The target is the sulfur carrier protein from Simiduia.

Target sequence: MLSLQINNQPVQAPAQSPLAEVLAQWPALPSQYAVAVNGQFVPRHQYSNFHLHDGDQIDVVVPVSGG

Starting antibody, with heavy chain (HC) and light chain (LC) each numbered sequentially: VH: QVQLKQSGPGLVQPSQSLSITCTVSGFSHTNYLIHWVRQSPGKGLEWLGVISDNGITGYNTPFTSRLSINKDNSKSQVFFKMNSLQSNDTAIYYCARQDLLSEDARIYWGQGTLVTVSA VL: DILLTQSPVILSVSPGERVSFSCRASQSVDYLLHWYQQRTNGSPRLLIKYASTLMDGIPSRFSGSGSGTDFTLSINSVESEDIADYYCQQLDGGFSTFGAGTKLELK

Co-folded model of the target and the binder:
């Protein structure tokens, strides 16, 4: 099991989980968003091949409400 | 109003480093991205990299070994540094602010910095 | 990485004609594609966001269509002020690429 953080909230995931599988738990992503691991953005087309490690800090950058 | 002002030297020798500072004025309370884009006569627009307001970065693959983007939020400045310039790096370099976190998608462009790398 | 191919390289038209610009992506970008106009000595100007949404202040003669890999920018009646270079841009989670551009010129 991996101990991760997504937007400073703890999340557990199976070992060697790709970023795409962890993001599948995230509700209703908007039309544009970006995801970073340990302070570096990951290209969206690479999410399924980006493997996470224990302790990874994930930042999901989505539109904050303008309304 | 959001405005971006660029500063930095325009003439660079081969193998030297390029440094450009982008100063962002206006309100800084919204989340945004600062992109760096260059334009050369033969290649058109080429995206180089990005930094978020909280310091998250991303770089176009060919530039990952020689490009760094940093910022100082207390001065509302973003710093672009590219090493090992060659003649084919001659271009106009832009910083551009995108309010990625709003549906407006409006982009505010700096005035551009013409960088010439002597042959 | 994602490659955008724009065609043709140059479009030569008379005022009042309809024109179309093509942009093809090497893999699906869904609808995450923007169109820009750049006049001589000007900064790039966003015309169309997300394949088909016209930006505020852009004349209604401009339109965009497509999704996935094939995208089209159209001007239904070209005016002299539309003479410019046109670029497509794809979005990739904070990353981006541009096409090489299509030049629109008057005959």

All structures and binding changes described here are computational predictions, not observations.

## Design 1: LC Gly93

LC Gly93 to Arg mutates a CDR-L3 residue that brushes target Tyr33, Ala34, Phe41, Val42, Arg44 and Tyr47. The variant is predicted to bind less strongly than the starting antibody, which remains the incumbent. No reliable binding mode emerges. With so many neighbours, there is probably little room for a side chain.

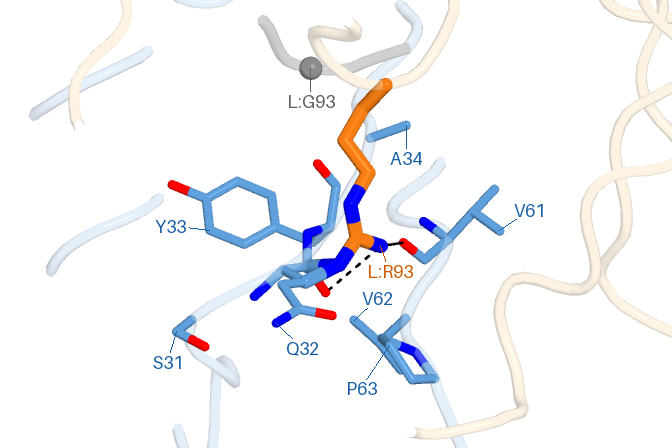
LC Gly93 to Arg near target Tyr33 and Ala34, with the old side chain gray, the new one orange and target residues blue. Here and below, any dashes link polar atoms that lie close in one sampled model; some don't hold up in repeat predictions, and the text doesn't count them.

## Design 2: HC Gly58

HC Gly58 to Met adds a side chain in CDR-H2, where the glycine grazes target Phe41. Recognition is expected to deteriorate. The model cannot place this variant with confidence; methionine may crowd the backbone pairing of neighbouring HC Thr57 with target Gly39 and Phe41.

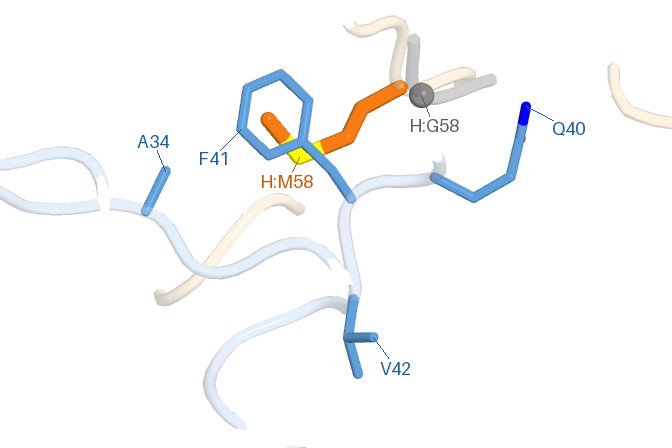
HC Gly58 to Met, laid onto the earlier pose, near target Gln40 and Phe41.

## Design 3: HC Gly58

HC Gly58 to Phe puts a ring at the same light contact with target Phe41. The computed outcome is a loss. The complex is again poorly defined, suggesting that any aromatic stacking cannot make up for losing the glycine.

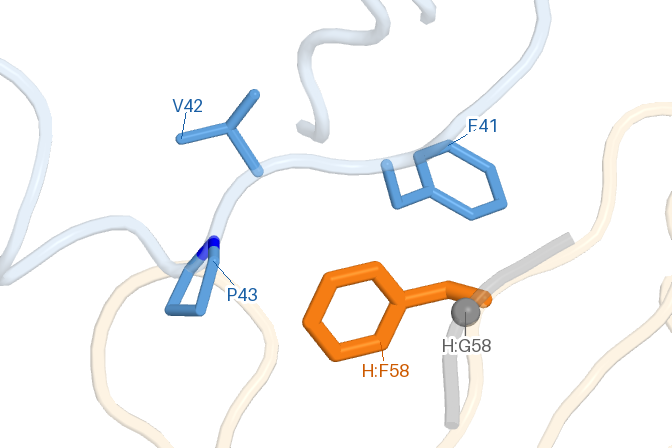
HC Gly58 to Phe, laid onto the earlier pose, near target Phe41, Val42 and Pro43.

## Design 4: LC Phe95

LC Phe95 to Val shrinks a CDR-L3 residue resting against target Phe41, Val42 and Pro43. In the model, it binds less strongly than the incumbent. Its placement is uncertain, but a short, β-branched valine plausibly fails to reach this hydrophobic patch.

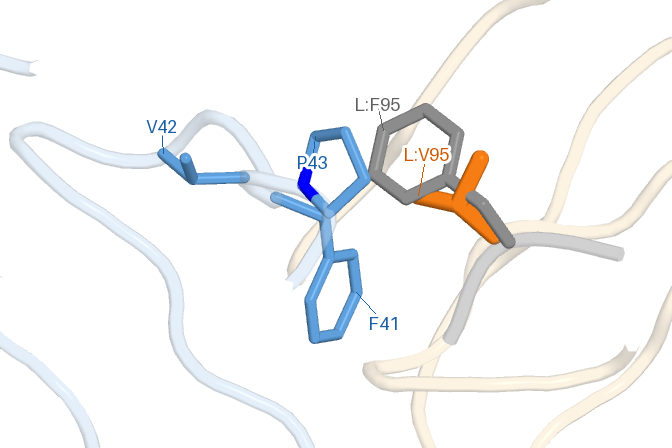
LC Phe95 to Val beside target Phe41, Val42 and Pro43.

## Design 5: LC Gly94

LC Gly94 to Asp introduces charge where CDR-L3 skims target Ala34. Recognition is predicted to worsen. No dependable complex results; the carboxylate may be buried against a nonpolar surface, or the loop may need glycine's flexibility.

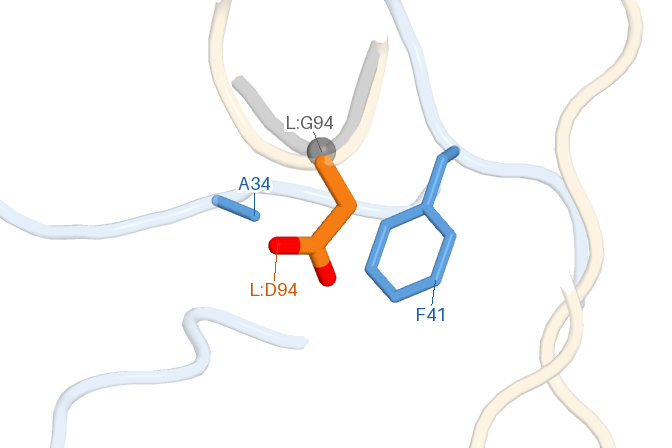
LC Gly94 to Asp near target Ala34 and Phe41.

## Design 6: HC Thr57, HC Leu101, LC Phe95

This design combines HC Thr57 to Tyr, HC Leu101 to Phe and LC Phe95 to Arg. The threonine pairs its backbone with target Gly39 and Phe41 and hydrogen-bonds to Gln40. The leucine, in CDR-H3, grazes target Pro63 and Val64, while the phenylalanine covers target Phe41 to Pro43.

The modelled result is a loss, so the starting antibody stays. No convincing arrangement is found. Charge on the hydrophobic patch is one suspect, but the mutations cannot be separated.

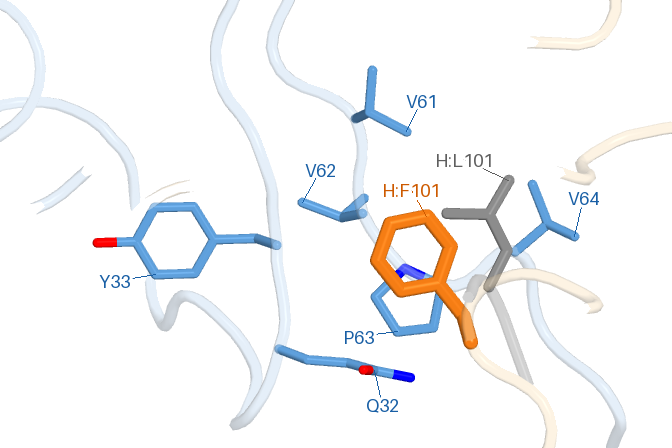
HC Leu101 to Phe, laid onto the earlier pose, near target Pro63 and Val64.

## Design 7: HC Asn31, HC Leu100, LC Phe95

Here HC Asn31 to Ser joins HC Leu100 to Trp and LC Phe95 to Leu. The asparagine, in CDR-H1, brushes target Val64; the CDR-H3 leucine just reaches target Gln32 and Pro63; the phenylalanine lies on target Phe41 to Pro43.

The variant is predicted to bind more strongly and becomes the incumbent. HC Ser31 keeps the light contact, HC Trp100 settles against target Tyr33 and Ala34, and LC Leu95 retains target Phe41 and Pro43. The indole plausibly fills space that leucine left empty, though this design alone cannot assign credit.

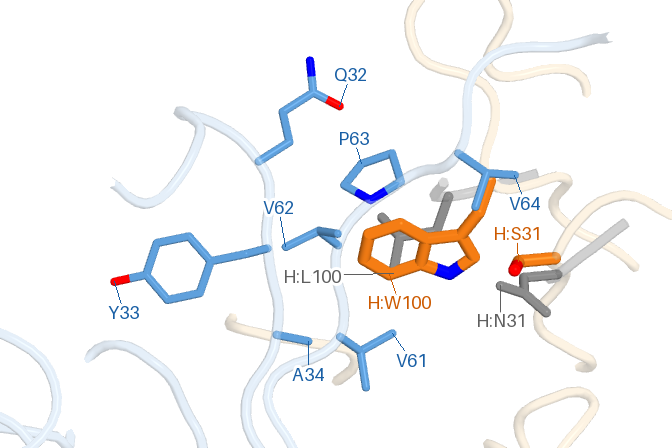
HC Leu100 to Trp and HC Asn31 to Ser near target Tyr33, Ala34 and Val64.

## Design 8: HC Gln98

HC Gln98 to Glu adds a negative charge at a CDR-H3 position with no persistent target contact. Recognition is expected to improve, and the mutation is carried forward. The glutamate has no stable partner on the target either, so the contacts do not explain the gain.

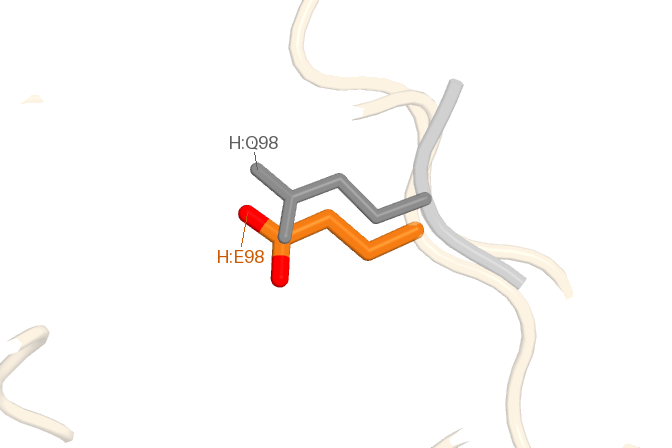
HC Gln98 to Glu, with no target residue close enough to be drawn.

## Design 9: HC Trp100, LC Tyr50, LC Asp92

The mutations are HC Trp100 to Asn, LC Tyr50 to Val and LC Asp92 to Gln. In the incumbent, the tryptophan lies against target Ala34 and Val61, and the CDR-L2 tyrosine grazes target Gln32. The CDR-L3 aspartate nestles against target Pro43, Arg44 and His45, hydrogen-bonding to the backbone of the latter two and to the histidine side chain.

The computed outcome is a large loss, with no trustworthy structure. Disturbing a hydrophobic anchor and a polar one together probably costs too much, although their shares are unknown.

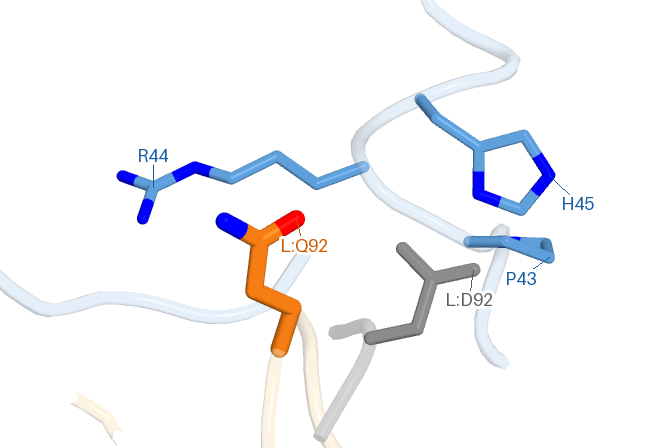
LC Asp92 to Gln beside target Pro43, Arg44 and His45.

## Design 10: HC Leu33

HC Leu33 to Asn makes a CDR-H1 residue polar where it presses on target Phe41. Predicted binding is weaker than the incumbent's. The asparagine holds no lasting contact, presumably because an amide is a poor substitute for leucine against a phenyl ring.

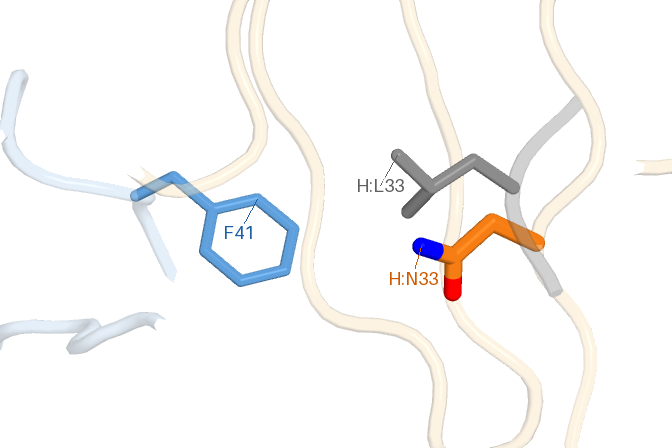
HC Leu33 to Asn beside target Phe41.

## Design 11: HC Ala105

HC Ala105 to Ile enlarges a CDR-H3 residue that makes no consistent target contact. Modelled recognition improves, making this the incumbent.

The isoleucine itself only brushes target Gln32. However, HC Glu98 now hydrogen-bonds to that glutamine, and HC Trp100 extends onto target Val62 and Pro63, while HC Leu101 eases off Pro63. I read this as an indirect effect, with the bulkier residue bracing the loop in a better position.

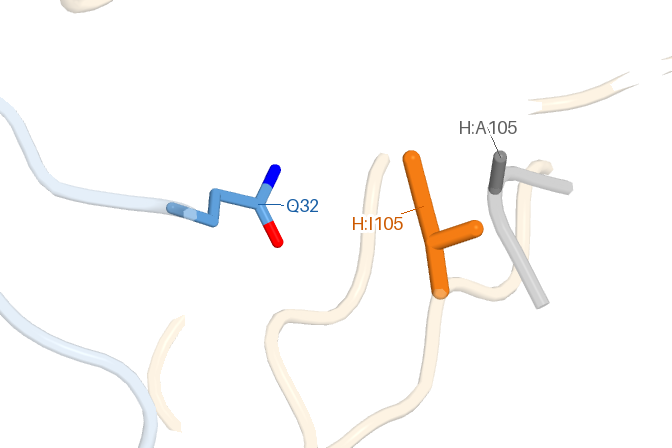
HC Ala105 to Ile near target Gln32.

## Design 12: HC Trp100

HC Trp100 to Leu restores the original residue. The tryptophan by now spans target Gln32 to Ala34 and Val61 to Pro63, and its backbone bonds to that of Val64. The predicted outcome is a large loss, and the complex becomes ill defined. This isolates the tryptophan's contribution: leucine is apparently too small to bridge both target segments.

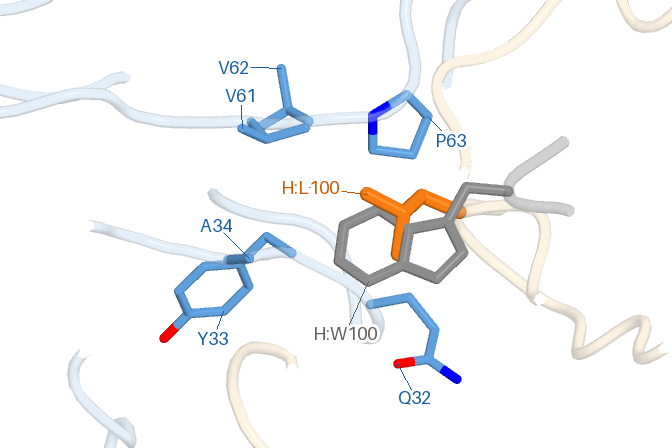
HC Trp100 to Leu among target Gln32 to Ala34 and Val61 to Pro63.

## Design 13: HC Leu101, LC Tyr31, LC Gly93

This design makes HC Leu101 to Ile, LC Tyr31 to Phe and LC Gly93 to Val. The leucine skims target Pro63 and Val64, the CDR-L1 tyrosine rests on target Ser31, and the glycine sits close to target Ala34, Phe41 and their neighbours.

The variant is predicted to bind far less strongly than the incumbent. LC Val93 meets target Ala34 and Phe41, but the other two new residues disengage. LC Leu32 leaves target Arg44, LC Asp92 loses its backbone pairing with that arginine, and HC Glu98 releases target Gln32. Valine may wedge the surfaces apart, consistent with the arginine result here, though it is not tested alone.

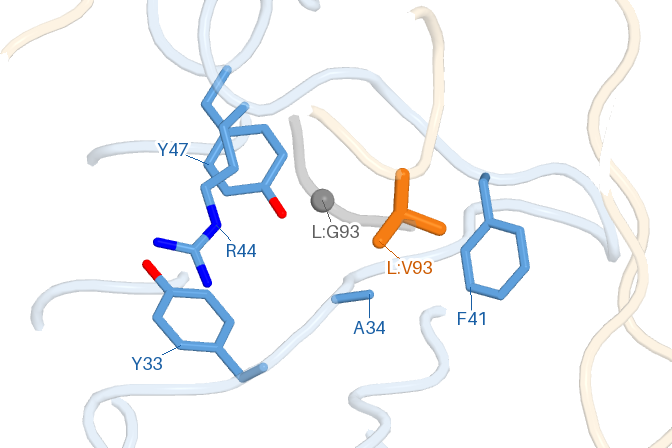
LC Gly93 to Val near target Ala34, Phe41 and Arg44.

## Design 14: HC Glu98

HC Glu98 to Gln reverts the residue now hydrogen-bonded to target Gln32. Recognition is expected to decline, so glutamate stays.

The glutamine finds no steady partner, and HC Ser102 loses its backbone bond to target Val64. LC Asp92 gains a salt bridge with target Arg44 but gives up backbone-directed bonds to Arg44 and His45. Since glutamate was favoured even before it reached target Gln32, its charge may also help organize the loop.

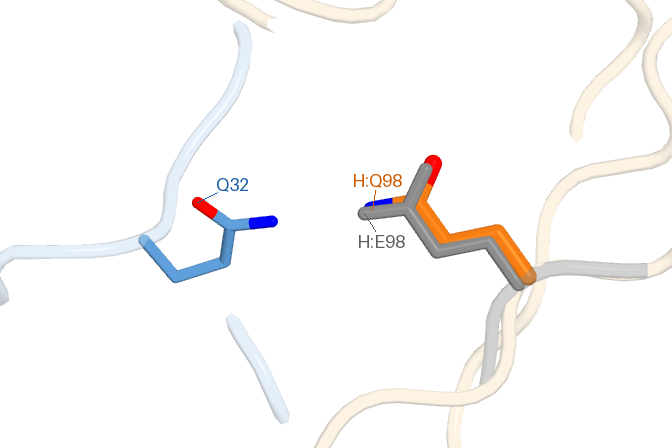
HC Glu98 to Gln near target Gln32.

## Design 15: HC Gly58

HC Gly58 to Leu replaces a glycine that now lightly contacts target Gln40 and Phe41. The modelled outcome is a large loss. As with methionine and phenylalanine, no credible binding mode appears, pointing to a lack of space or a backbone conformation that needs glycine.

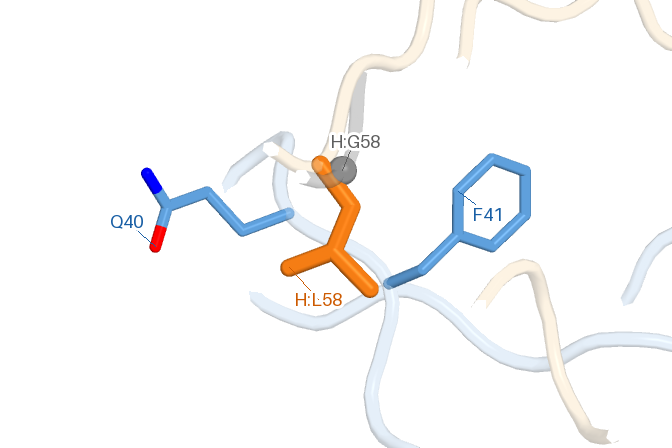
HC Gly58 to Leu beside target Gln40 and Phe41.

## Design 16: LC Asp92

LC Asp92 to Glu lengthens the acid that grips target Pro43, Arg44 and His45. Predicted binding falls far below the incumbent's.

Glutamate still hydrogen-bonds to target Arg44 and His45, but the Pro43 contact and the backbone-to-backbone bond with Arg44 disappear, as does the bond from HC Glu98 to target Gln32. With charge unchanged, the extra methylene probably pushes the partners out of register.

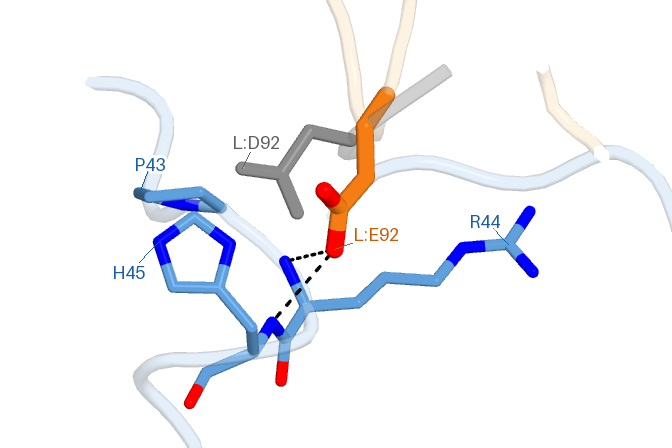
LC Asp92 to Glu beside target Pro43, Arg44 and His45.

## Design 17: HC Gly58

HC Gly58 to Ser places a small polar group where the glycine grazes target Gln40 and Phe41. Recognition is predicted to deteriorate sharply, and the incumbent stands. The binding mode is unresolved. That even serine fares so poorly suggests this position tolerates no side chain.

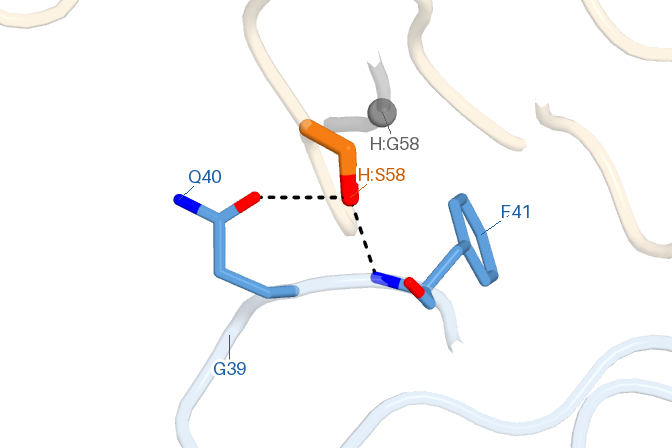
HC Gly58 to Ser beside target Gly39, Gln40 and Phe41.

## What the target wants

The best overall is design 11, carrying HC Asn31 to Ser, Gln98 to Glu, Leu100 to Trp and Ala105 to Ile, plus LC Phe95 to Leu. It is predicted to bind far better than the start, with moderate confidence in the interface.

Final sequence: VH: QVQLKQSGPGLVQPSQSLSITCTVSGFSHTSYLIHWVRQSPGKGLEWLGVISDNGITGYNTPFTSRLSINKDNSKSQVFFKMNSLQSNDTAIYYCAREDWLSEDIRIYWGQGTLVTVSA VL: DILLTQSPVILSVSPGERVSFSCRASQSVDYLLHWYQQRTNGSPRLLIKYASTLMDGIPSRFSGSGSGTDFTLSINSVESEDIADYYCQQLDGGLSTFGAGTKLELK

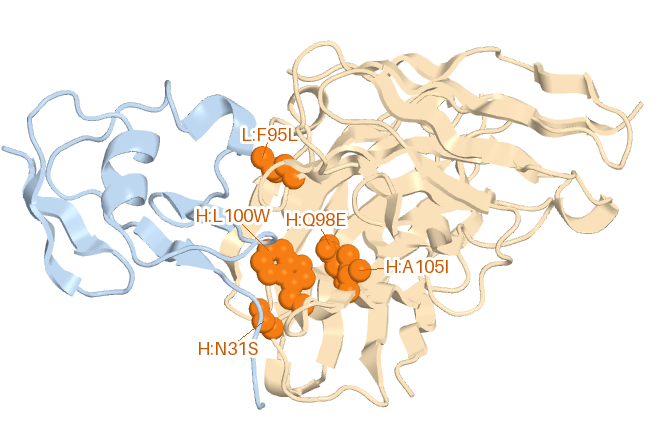
The final complex, with the target pale blue, the antibody pale orange and side chains that differ from the start as orange spheres.

The predictions favour a hydrophobic surround for target Phe41, supplied by HC Leu33, Val50 and Ile56 and LC Leu95, with HC Thr57 pairing along the target backbone. They favour a large aromatic at HC 100, bridging target Tyr33 and Ala34 to Val61 through Pro63, apparently supported by isoleucine at HC 105. Two acids have distinct requirements: glutamate at HC 98 near target Gln32, and the shorter aspartate at LC 92 against target Arg44 and His45.

The predictions argue against replacing the glycine at HC 58 and, on thinner evidence, those at LC 93 and 94. They also disfavour a polar residue at HC 33, shrinking LC 95 to valine or HC 100 to leucine, and lengthening LC 92, even with its charge preserved.